The target was a PIN ribonuclease (toxin) from Actinomycetes, with the sequence: MLLDTHVLLWSLNGARKVSQRLIGVVNSERPVFFSAVSIVEIAIKSQRGTLPDMGDLVPHLQLAGFVELTLDSASAQEMSRFGGLARHDPFDRMLVGQAAAHKLNFETADHTLLSLGMPFIYDATQ

The starting design was a 69-residue minibinder, with the sequence: MKISEEELEKALALYYELSREEGISEEFIRYIIDEAIKNFKYGTLSEFALVFFFKYIRRMLKRREERQQ

Here is the predicted structure of the unmutated complex.
């Protein structure tokens, strides 16, 4: 499964509860992915002062057993299949494209993404 | 998963020690520790983060053991 940026941060800081379904999946030995796109988003927030310096986030995630997804052109082009997101946050659009391209379940609490009704987009809080 | 204040304090001390051994900066470690303490104090520290937190600790303990061999 791929975590969106907020769900990824919640896995580290514990700031929000998630569903028992998601907890059950992460308790298994199934791989949990994080995106390079999320790393960019976090770096921007850190530079704007809304997060501390997160320079060791990637090594920490990898030591925790998270698997990195790079952004390739095929994943970026998958974004075009979700025309209903044209005015949505570009980071979330890229994440949805990556999940689609890699055939991963995508965990989010974003109401707009969930409202698309896509079978691979899951509510991390339900 | 429920955690007592004493259990959390012991786990965070071990988290700090193991993370420093892996070369993780004090600034990042303090961010995680401060968030965990804050969220515990407000009753919001989630089971989600605790699962990953203890997975991390178990993995780092195994890596420490491997370095001693």
């Amino acid at each position: 499964m791929l975590l969106d940026t907020h769900v990824l941060l919640w896995s580290l800081n514990g700031a929000r509860k998630v569903s028992q379904r998601l907890i059950g999946v992460v308790n298994s030995e199934r791989p949990v992915f994080f995106s390079a796109v999320s790393i960019v988003e976090i770096a921007i927030k850190s530079q704007r002062g809304t997060l501390p310096d997160m320079g060791d986030l990637v090594p920490h995630l990898q030591l925790a057993g998270f698997v990195e997804l790079t952004l390739d052109s095929a994943s970026a082009q998958e974004m075009s299949r979700f025309g209903g997101l044209a005015r949505h946050d570009p980071f979330d659009r890229m994440l949805v494209g990556q999940a689609a391209a890699h055939k991963l379940n995508f965990e989010t609490a974003d109401h707009t993404l969930l409202s698309l009704g896509m079978p691979f987009i899951y509510d991390a809080t339900q | 998963m429920k955690i007592s204040e004493e259990e959390l304090e012991k786990a965070l001390a071990l988290y700090y020690e193991l993370s420093r051994e892996e070369g993780i900066s004090e600034e990042f470690i303090r961010y995680i520790i401060d968030e965990a303490i804050k969220n515990f104090k407000y009753g919001t520290l989630s089971e989600f983060a605790l699962v990953f937190f203890f997975k991390y600790i178990r993995r780092m303990l195994k890596r420490r053991e491997e370095r001693q061999q």

The site combined two stretches of the target's helices and loops. The first ran from V7 to S28 and offered hydrophobic side chains, including W10, V18, L22, I23 and V26, among polar ones such as S11, N13 and N27. The second ran from P52 to F66 and included M54, D56, L57, H60 and L63. The binder's second and third helices each reached both stretches, while its first helix and the following loop lay against the second. All structures and binding effects described here were computed, and none was measured.

## Variant 1: F28H

Replacing F28 in the binder's second helix with histidine caused a large predicted loss of affinity against the starting design. The phenylalanine had rested against target M54, D56, L57 and H60. Histidine kept most of these neighbours but no longer reached M54, and elsewhere binder F52 lost contact with target V32. A smaller, more polar ring was probably a poor match for the methionine and leucine of this patch. F28 was retained.

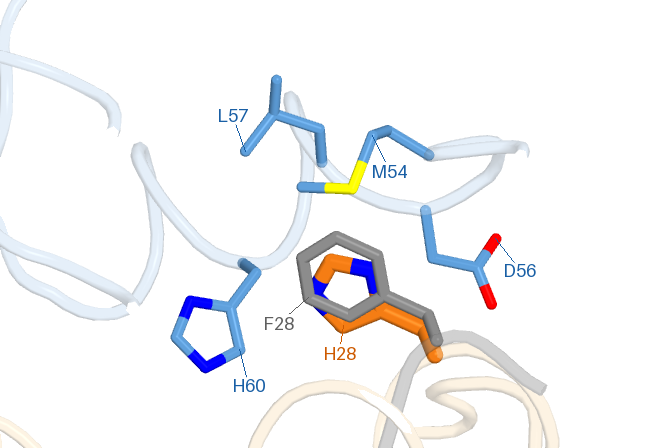
Binder replacement F28H beside target M54, D56, L57 and H60, with the old side chain in gray, the new one in orange and target residues in blue. In every panel, a dashed line is a polar contact in that particular model; the discussion ignores those that don't recur across predictions.

## Variant 2: R59F

Predicted affinity fell steeply with R59F, in the binder's third helix. The arginine had hydrogen-bonded to the backbone of target L63 and lain along A64 and G65, whereas phenylalanine touched only L63. An exposed backbone carbonyl is well served by a hydrogen-bond donor, which a phenyl ring cannot supply, and this may explain the loss. The starting design remained the best so far.

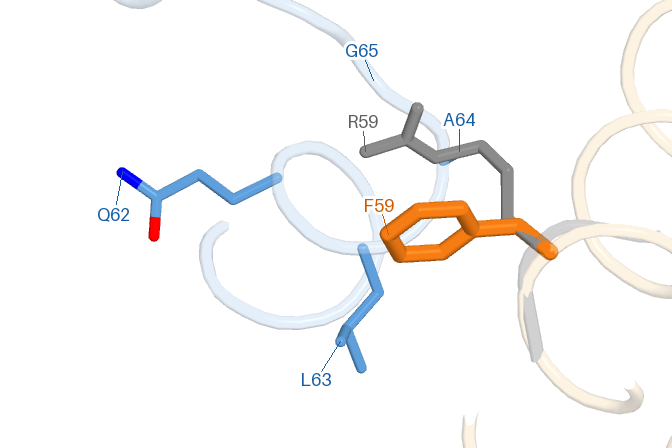
Binder replacement R59F with target Q62, L63, A64 and G65.

## Variant 3: F48L

F48L, also in the binder's third helix, left predicted affinity about the same. The phenylalanine had nestled among target V7, W10, S11, V18, L22 and V26. Leucine gave up V7, W10 and L22, kept the others and added I23. A branched hydrophobic side chain apparently covered enough of this pocket to stand in for the ring, but it offered no advantage and was not carried forward.

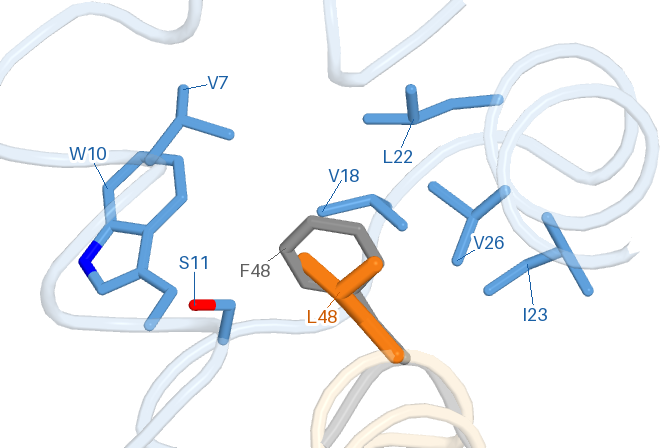
Binder replacement F48L among target V7, W10, S11, V18, L22, I23 and V26.

## Variant 4: V51R

Arginine in place of V51, a turn further along the binder's third helix, gave neither a clear predicted gain nor a loss. Valine had touched target V26 and N27, while arginine lay against I23 and V26. The hydrogen bond from binder E47 to target Q20 disappeared. Arginine's hydrocarbon stem may have supplied much the same packing as valine, which stayed in the design.

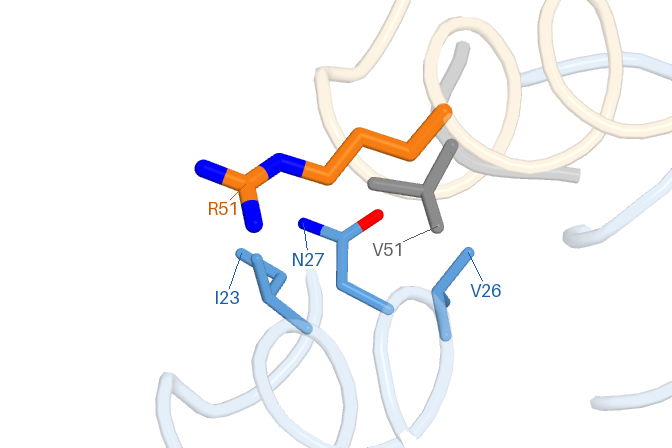
Binder replacement V51R near target I23, V26 and N27.

## Variant 5: F28R

A large predicted loss followed when binder F28 was replaced with arginine. The complex could not be modelled reliably, so there were no new contacts to compare with those the phenylalanine had made to target M54, D56, L57 and H60. Taken with the histidine variant, the result suggested that this patch disfavoured polar or charged groups in place of the nonpolar ring. The replacement was set aside.

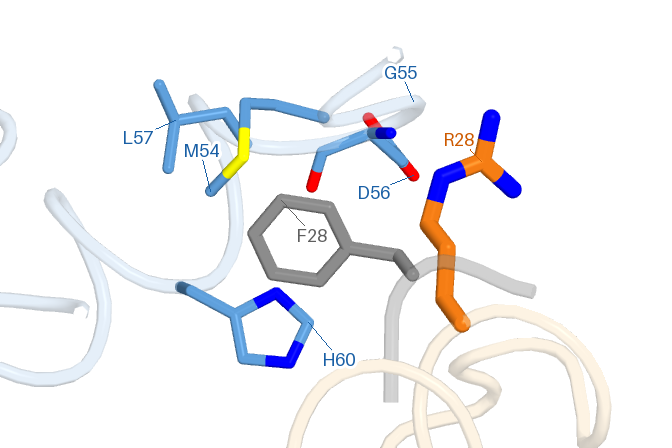
Binder replacement F28R with target M54, G55, D56, L57 and H60.

## Variant 6: N39R

Predicted affinity rose with N39R, in the binder's second helix. Asparagine had formed a hydrogen bond to the backbone of target N13. Arginine preserved that interaction and also extended along G14 and A15 in the adjoining target loop. Its greater length probably let it cover more of the loop while still offering a donor to the backbone. This variant became the best design so far, and R39 was carried forward.

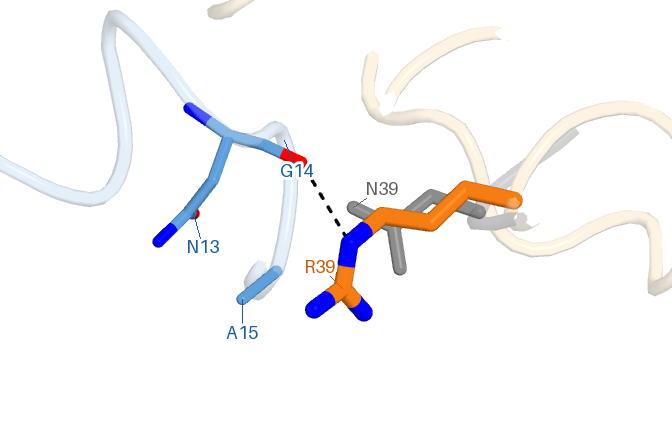
Binder replacement N39R beside target N13, G14 and A15.

## Variant 7: A36H

Adding A36H to the design carrying R39 brought a predicted gain. The alanine, in the binder's second helix, had made no consistent contact with the target, and histidine only grazed target L12. The larger side chain may have filled space at the edge of the interface or affected the binder's own packing, but so faint a contact did not explain the gain. H36 joined R39 in the best design so far.

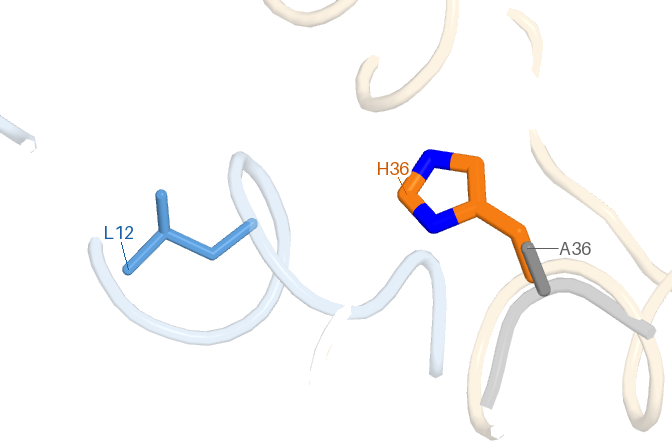
Binder replacement A36H near target L12.

## Variant 8: F52V

With F52V in the binder's third helix, predicted affinity rose. Phenylalanine had contacted target S11, V26, V32 and F66, and valine kept only S11 and F66. Its neighbours, however, gained contacts: binder V51 reached target I23, and binder K55 formed a hydrogen bond to the backbone of target S28. Removing bulk may have let the helix settle more favourably against the site. The best design so far now carried N39R+A36H+F52V.

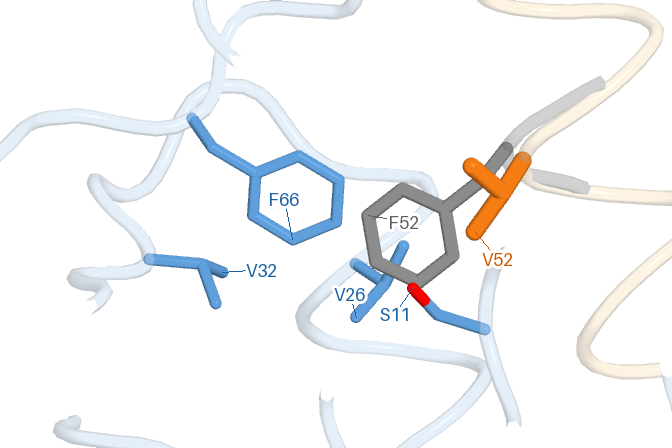
Binder replacement F52V with target S11, V26, V32 and F66.

## Variant 9: F48Q

Glutamine at binder position 48 produced a large predicted loss. In the best design so far, F48 contacted target V7, W10, S11, V18, L22, I23 and V26, and of these glutamine retained only I23. Binder S25 also lost its hydrogen bonds to target D56, and binder S46 its contact with target G14. New contacts from binder E27 to target M54 and G55, and from binder K55 to target N27, did not compensate. Since leucine had been tolerated earlier, the amide's polarity was a likelier cause than the absence of a ring. F48 was kept.

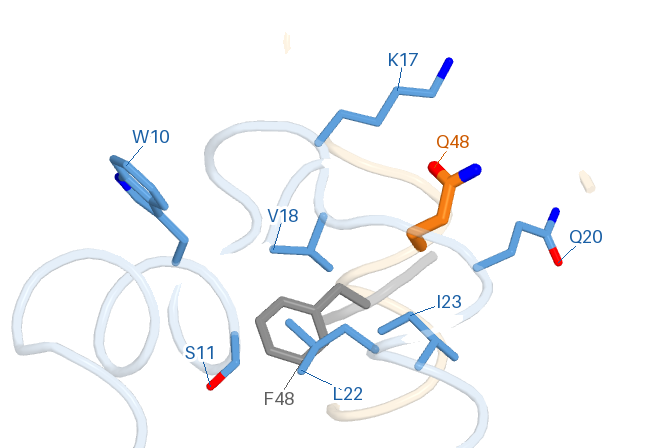
Binder replacement F48Q with target W10, S11, K17, V18, Q20, L22 and I23.

## Variant 10: K62E

The charge reversal K62E, late in the binder's third helix, had no appreciable effect on predicted affinity. Neither lysine nor glutamate made a persistent contact with the target, which probably explained the indifference to charge. The hydrogen bond from binder K55 to the backbone of target S28 was lost without evident cost, so that bond alone was unlikely to account for the gain from F52V. K62E was not adopted.

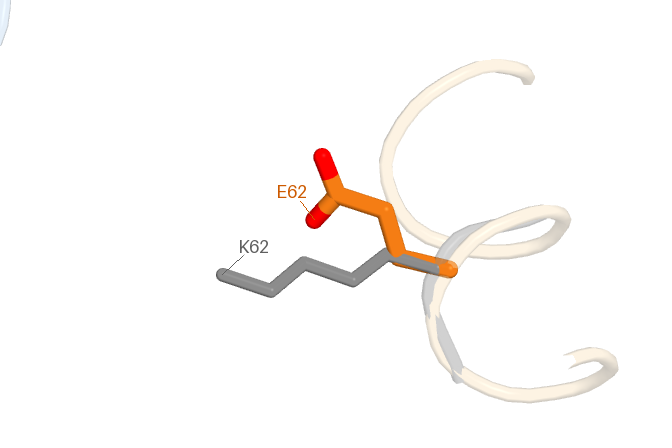
Binder replacement K62E, with no target residue close enough to be drawn.

## Variant 11: Y15S

Predicted affinity held about level when Y15, in the binder's first helix, became serine. Tyrosine had both leaned on target H60 and hydrogen-bonded to it, while serine made no lasting target contact. Target D56 also lost its hydrogen bonds with binder S25 and its contact with binder F28. Meanwhile, binder E27 reached target M54 and G55, and binder Y31 settled against target N13. These additions may have offset the losses. The design kept Y15.

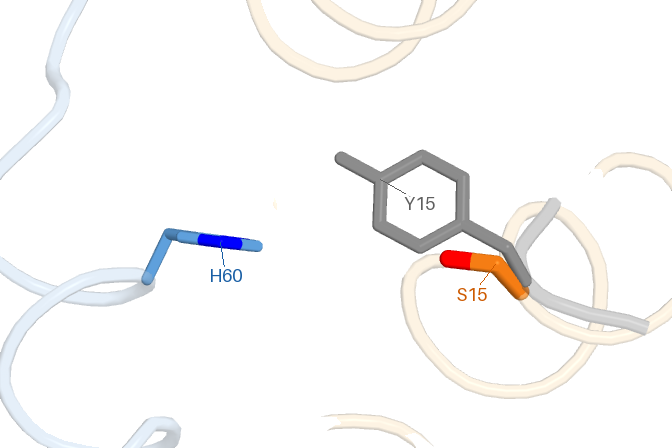
Binder replacement Y15S beside target H60.

## Variant 12: E35I

E35I, in the binder's second helix, made little difference to predicted affinity. Glutamate and isoleucine both rested against target N13, suggesting that this contact did not depend on a negative charge. Binder R58 gained a hydrogen bond to target N27, while binder Y31 lost its bond to target N13 and binder I32 lost contact with target L12. The replacement was not carried forward.

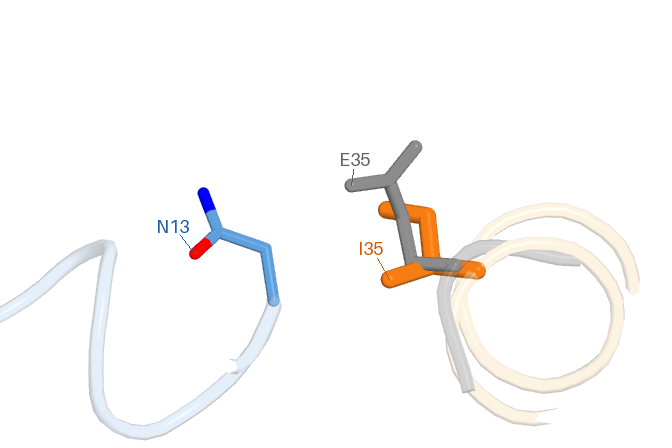
Binder replacement E35I next to target N13.

## Variant 13: F48Y

Tyrosine at binder position 48 roughly matched phenylalanine in predicted affinity. Its ring kept the contacts with target V7, W10, S11, V18, L22 and I23, though not V26, and it added a hydrogen bond to the backbone of V7. That bond may have just repaid the cost of taking a hydroxyl out of water. Like leucine and unlike glutamine, tyrosine still presented a substantial nonpolar surface to the pocket. F48 remained in place.

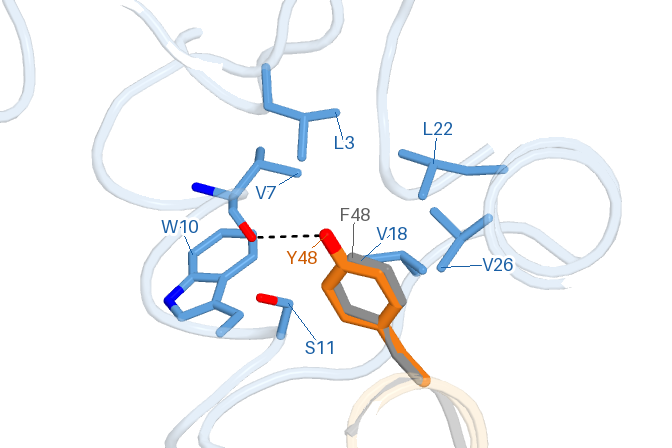
Binder replacement F48Y among target L3, V7, W10, S11, V18, L22 and V26.

## Variant 14: M60A

Shortening M60 to alanine, in the binder's third helix, left predicted affinity essentially unchanged. Methionine's contact with target L63 vanished, and binder I24 no longer touched target H60 or L63. Other binder residues, including E22, Y56 and R63, still lay against L63, which may have made the methionine dispensable. The best design so far did not change.

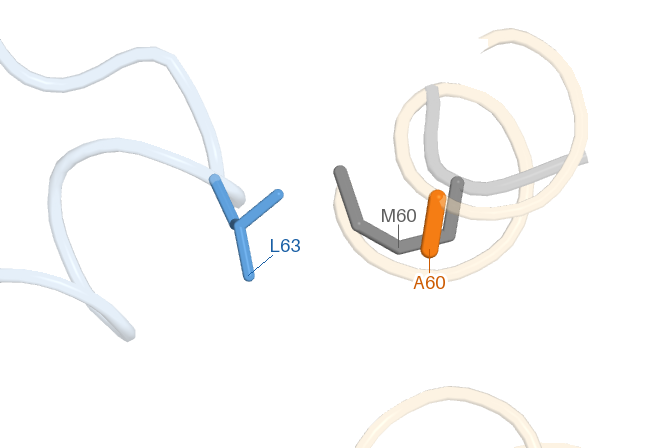
Binder replacement M60A near target L63.

## Variant 15: S25T

No clear predicted gain or loss came from S25T, in the loop between the binder's first and second helices. Serine had hydrogen-bonded to target D56 through both its backbone and its side chain. Threonine, which also carries a hydroxyl, did the same and added some packing against D56. Its extra methyl group apparently contributed little beside a charged partner, and S25 was retained.

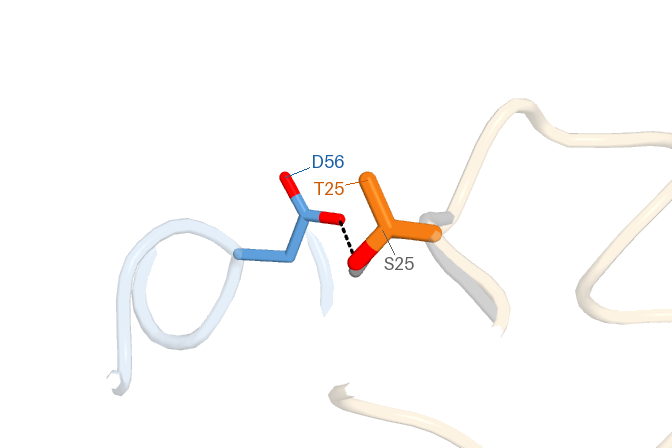
Binder replacement S25T beside target D56.

## Variant 16: I24W

Predicted affinity fell when tryptophan replaced I24 in the same binder loop. Isoleucine had fitted against target D56, P59, H60 and L63, and tryptophan lost H60 despite its greater size. Binder E22, V51 and R59 also lost contact with target L63, I23 and G65, respectively. In exchange, binder E27 touched target P52 and hydrogen-bonded to the backbone of D53, and binder Y31 reached target L51. Such scattered changes suggested that the bulky indole shifted the binder into a less favourable position. I24 was kept.

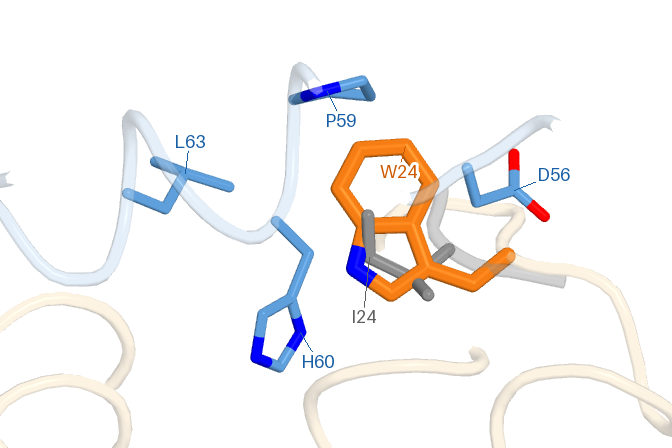
Binder replacement I24W with target D56, P59, H60 and L63.

## Variant 17: Y31V

Y31V, in the binder's second helix, was about neutral for predicted affinity. Tyrosine had hydrogen-bonded to target N13 and covered P52 and M54, whereas valine reached only P52. Binder I32 and S46 lost their respective contacts with target L12 and K17, and binder R58 gained a hydrogen bond to target N27. The contacts did not make clear why these losses cost so little. The design retained Y31.

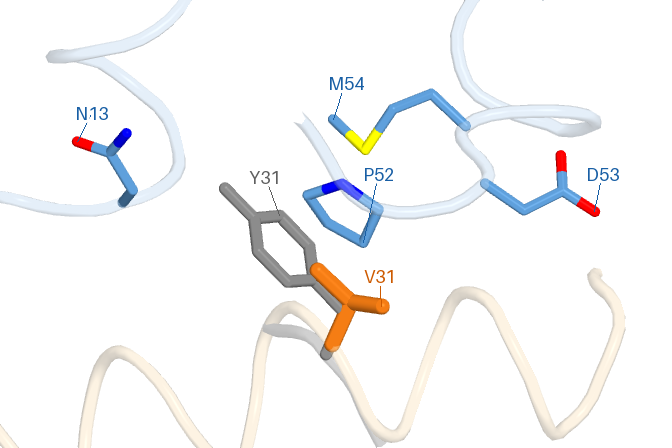
Binder replacement Y31V with target N13, P52, D53 and M54.

## Variant 18: I32V

Trimming I32 to valine, in the binder's second helix, scarcely moved predicted affinity. Isoleucine had pressed against target L12, which the shorter valine only brushed, and binder K55 lost its hydrogen bond to the backbone of target S28. Close packing on L12 from this position therefore seemed to matter little. The replacement was not taken up.

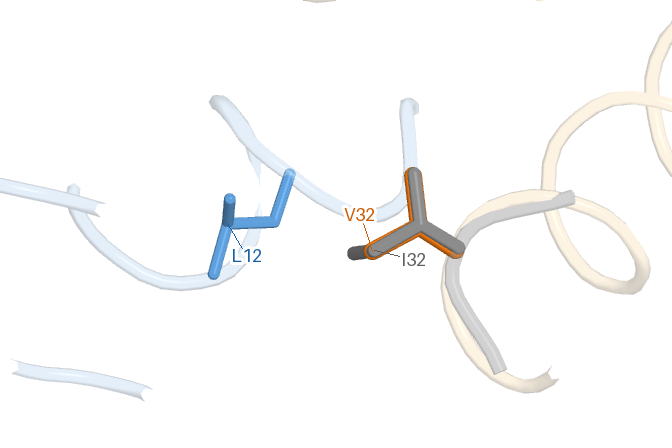
Binder replacement I32V near target L12.

## Variant 19: V51T

Predicted affinity stayed much the same with V51T, in the binder's third helix. Threonine resembles valine in shape and kept its contacts with target I23 and N27, although binder Y31 lost its hydrogen bond to target N13. The tolerance of both threonine and, earlier, arginine suggested a partly exposed position where a polar group could remain in water. V51 was retained.

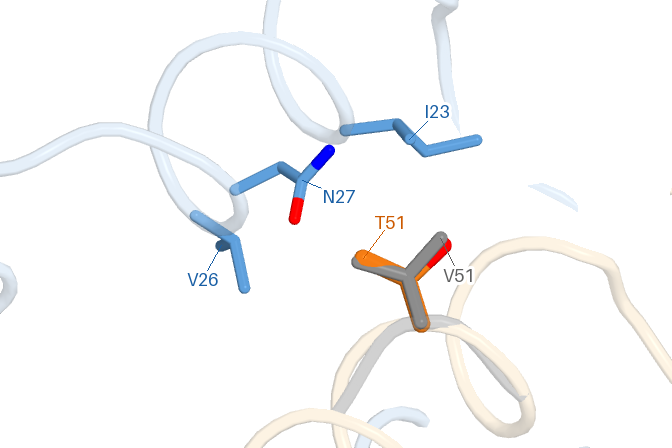
Binder replacement V51T beside target I23, V26 and N27.

## The resulting design

The best design overall was variant 8, carrying N39R+A36H+F52V. It showed a large predicted gain in affinity over the start, and its interface was modelled with confidence.

Its sequence was: MKISEEELEKALALYYELSREEGISEEFIRYIIDEHIKRFKYGTLSEFALVVFFKYIRRMLKRREERQQ

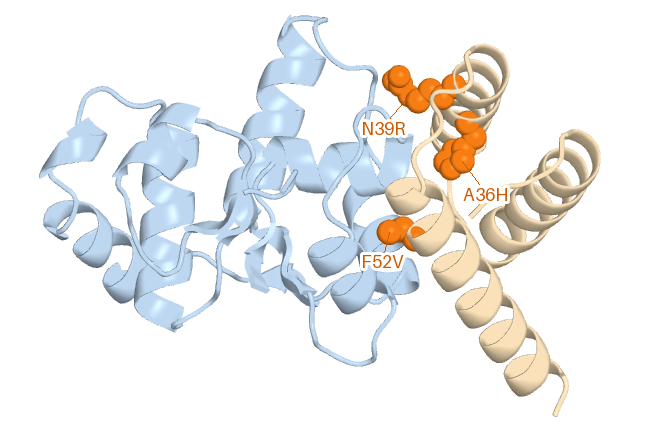
The whole final complex, with the target in pale blue, the binder in pale orange and the side chains that differ from the start as orange spheres.

The predictions favoured a binder with a hydrophobic anchor on each stretch of the site. At binder position 28, facing target M54, L57 and H60, phenylalanine was strongly preferred to histidine or arginine. At binder position 48, in the pocket around target S11, V18 and I23, phenylalanine, leucine and tyrosine all served. Beside these anchors, the predictions favoured long hydrogen-bond donors against the target backbone, with binder R59 at target L63 and binder R39 at target N13. They also preferred valine to phenylalanine at binder position 52, isoleucine to tryptophan at 24 and, for reasons the contacts left unclear, histidine to alanine at 36.

Binder positions 15, 25, 31, 32, 35, 51, 60 and 62 tolerated the single replacements tried, though these were not tested in combination. The choices to avoid, on the predicted evidence, were strongly polar side chains in place of either anchor, a nonpolar ring in place of the arginine at 59, and bulky aromatic side chains at 24 and 52.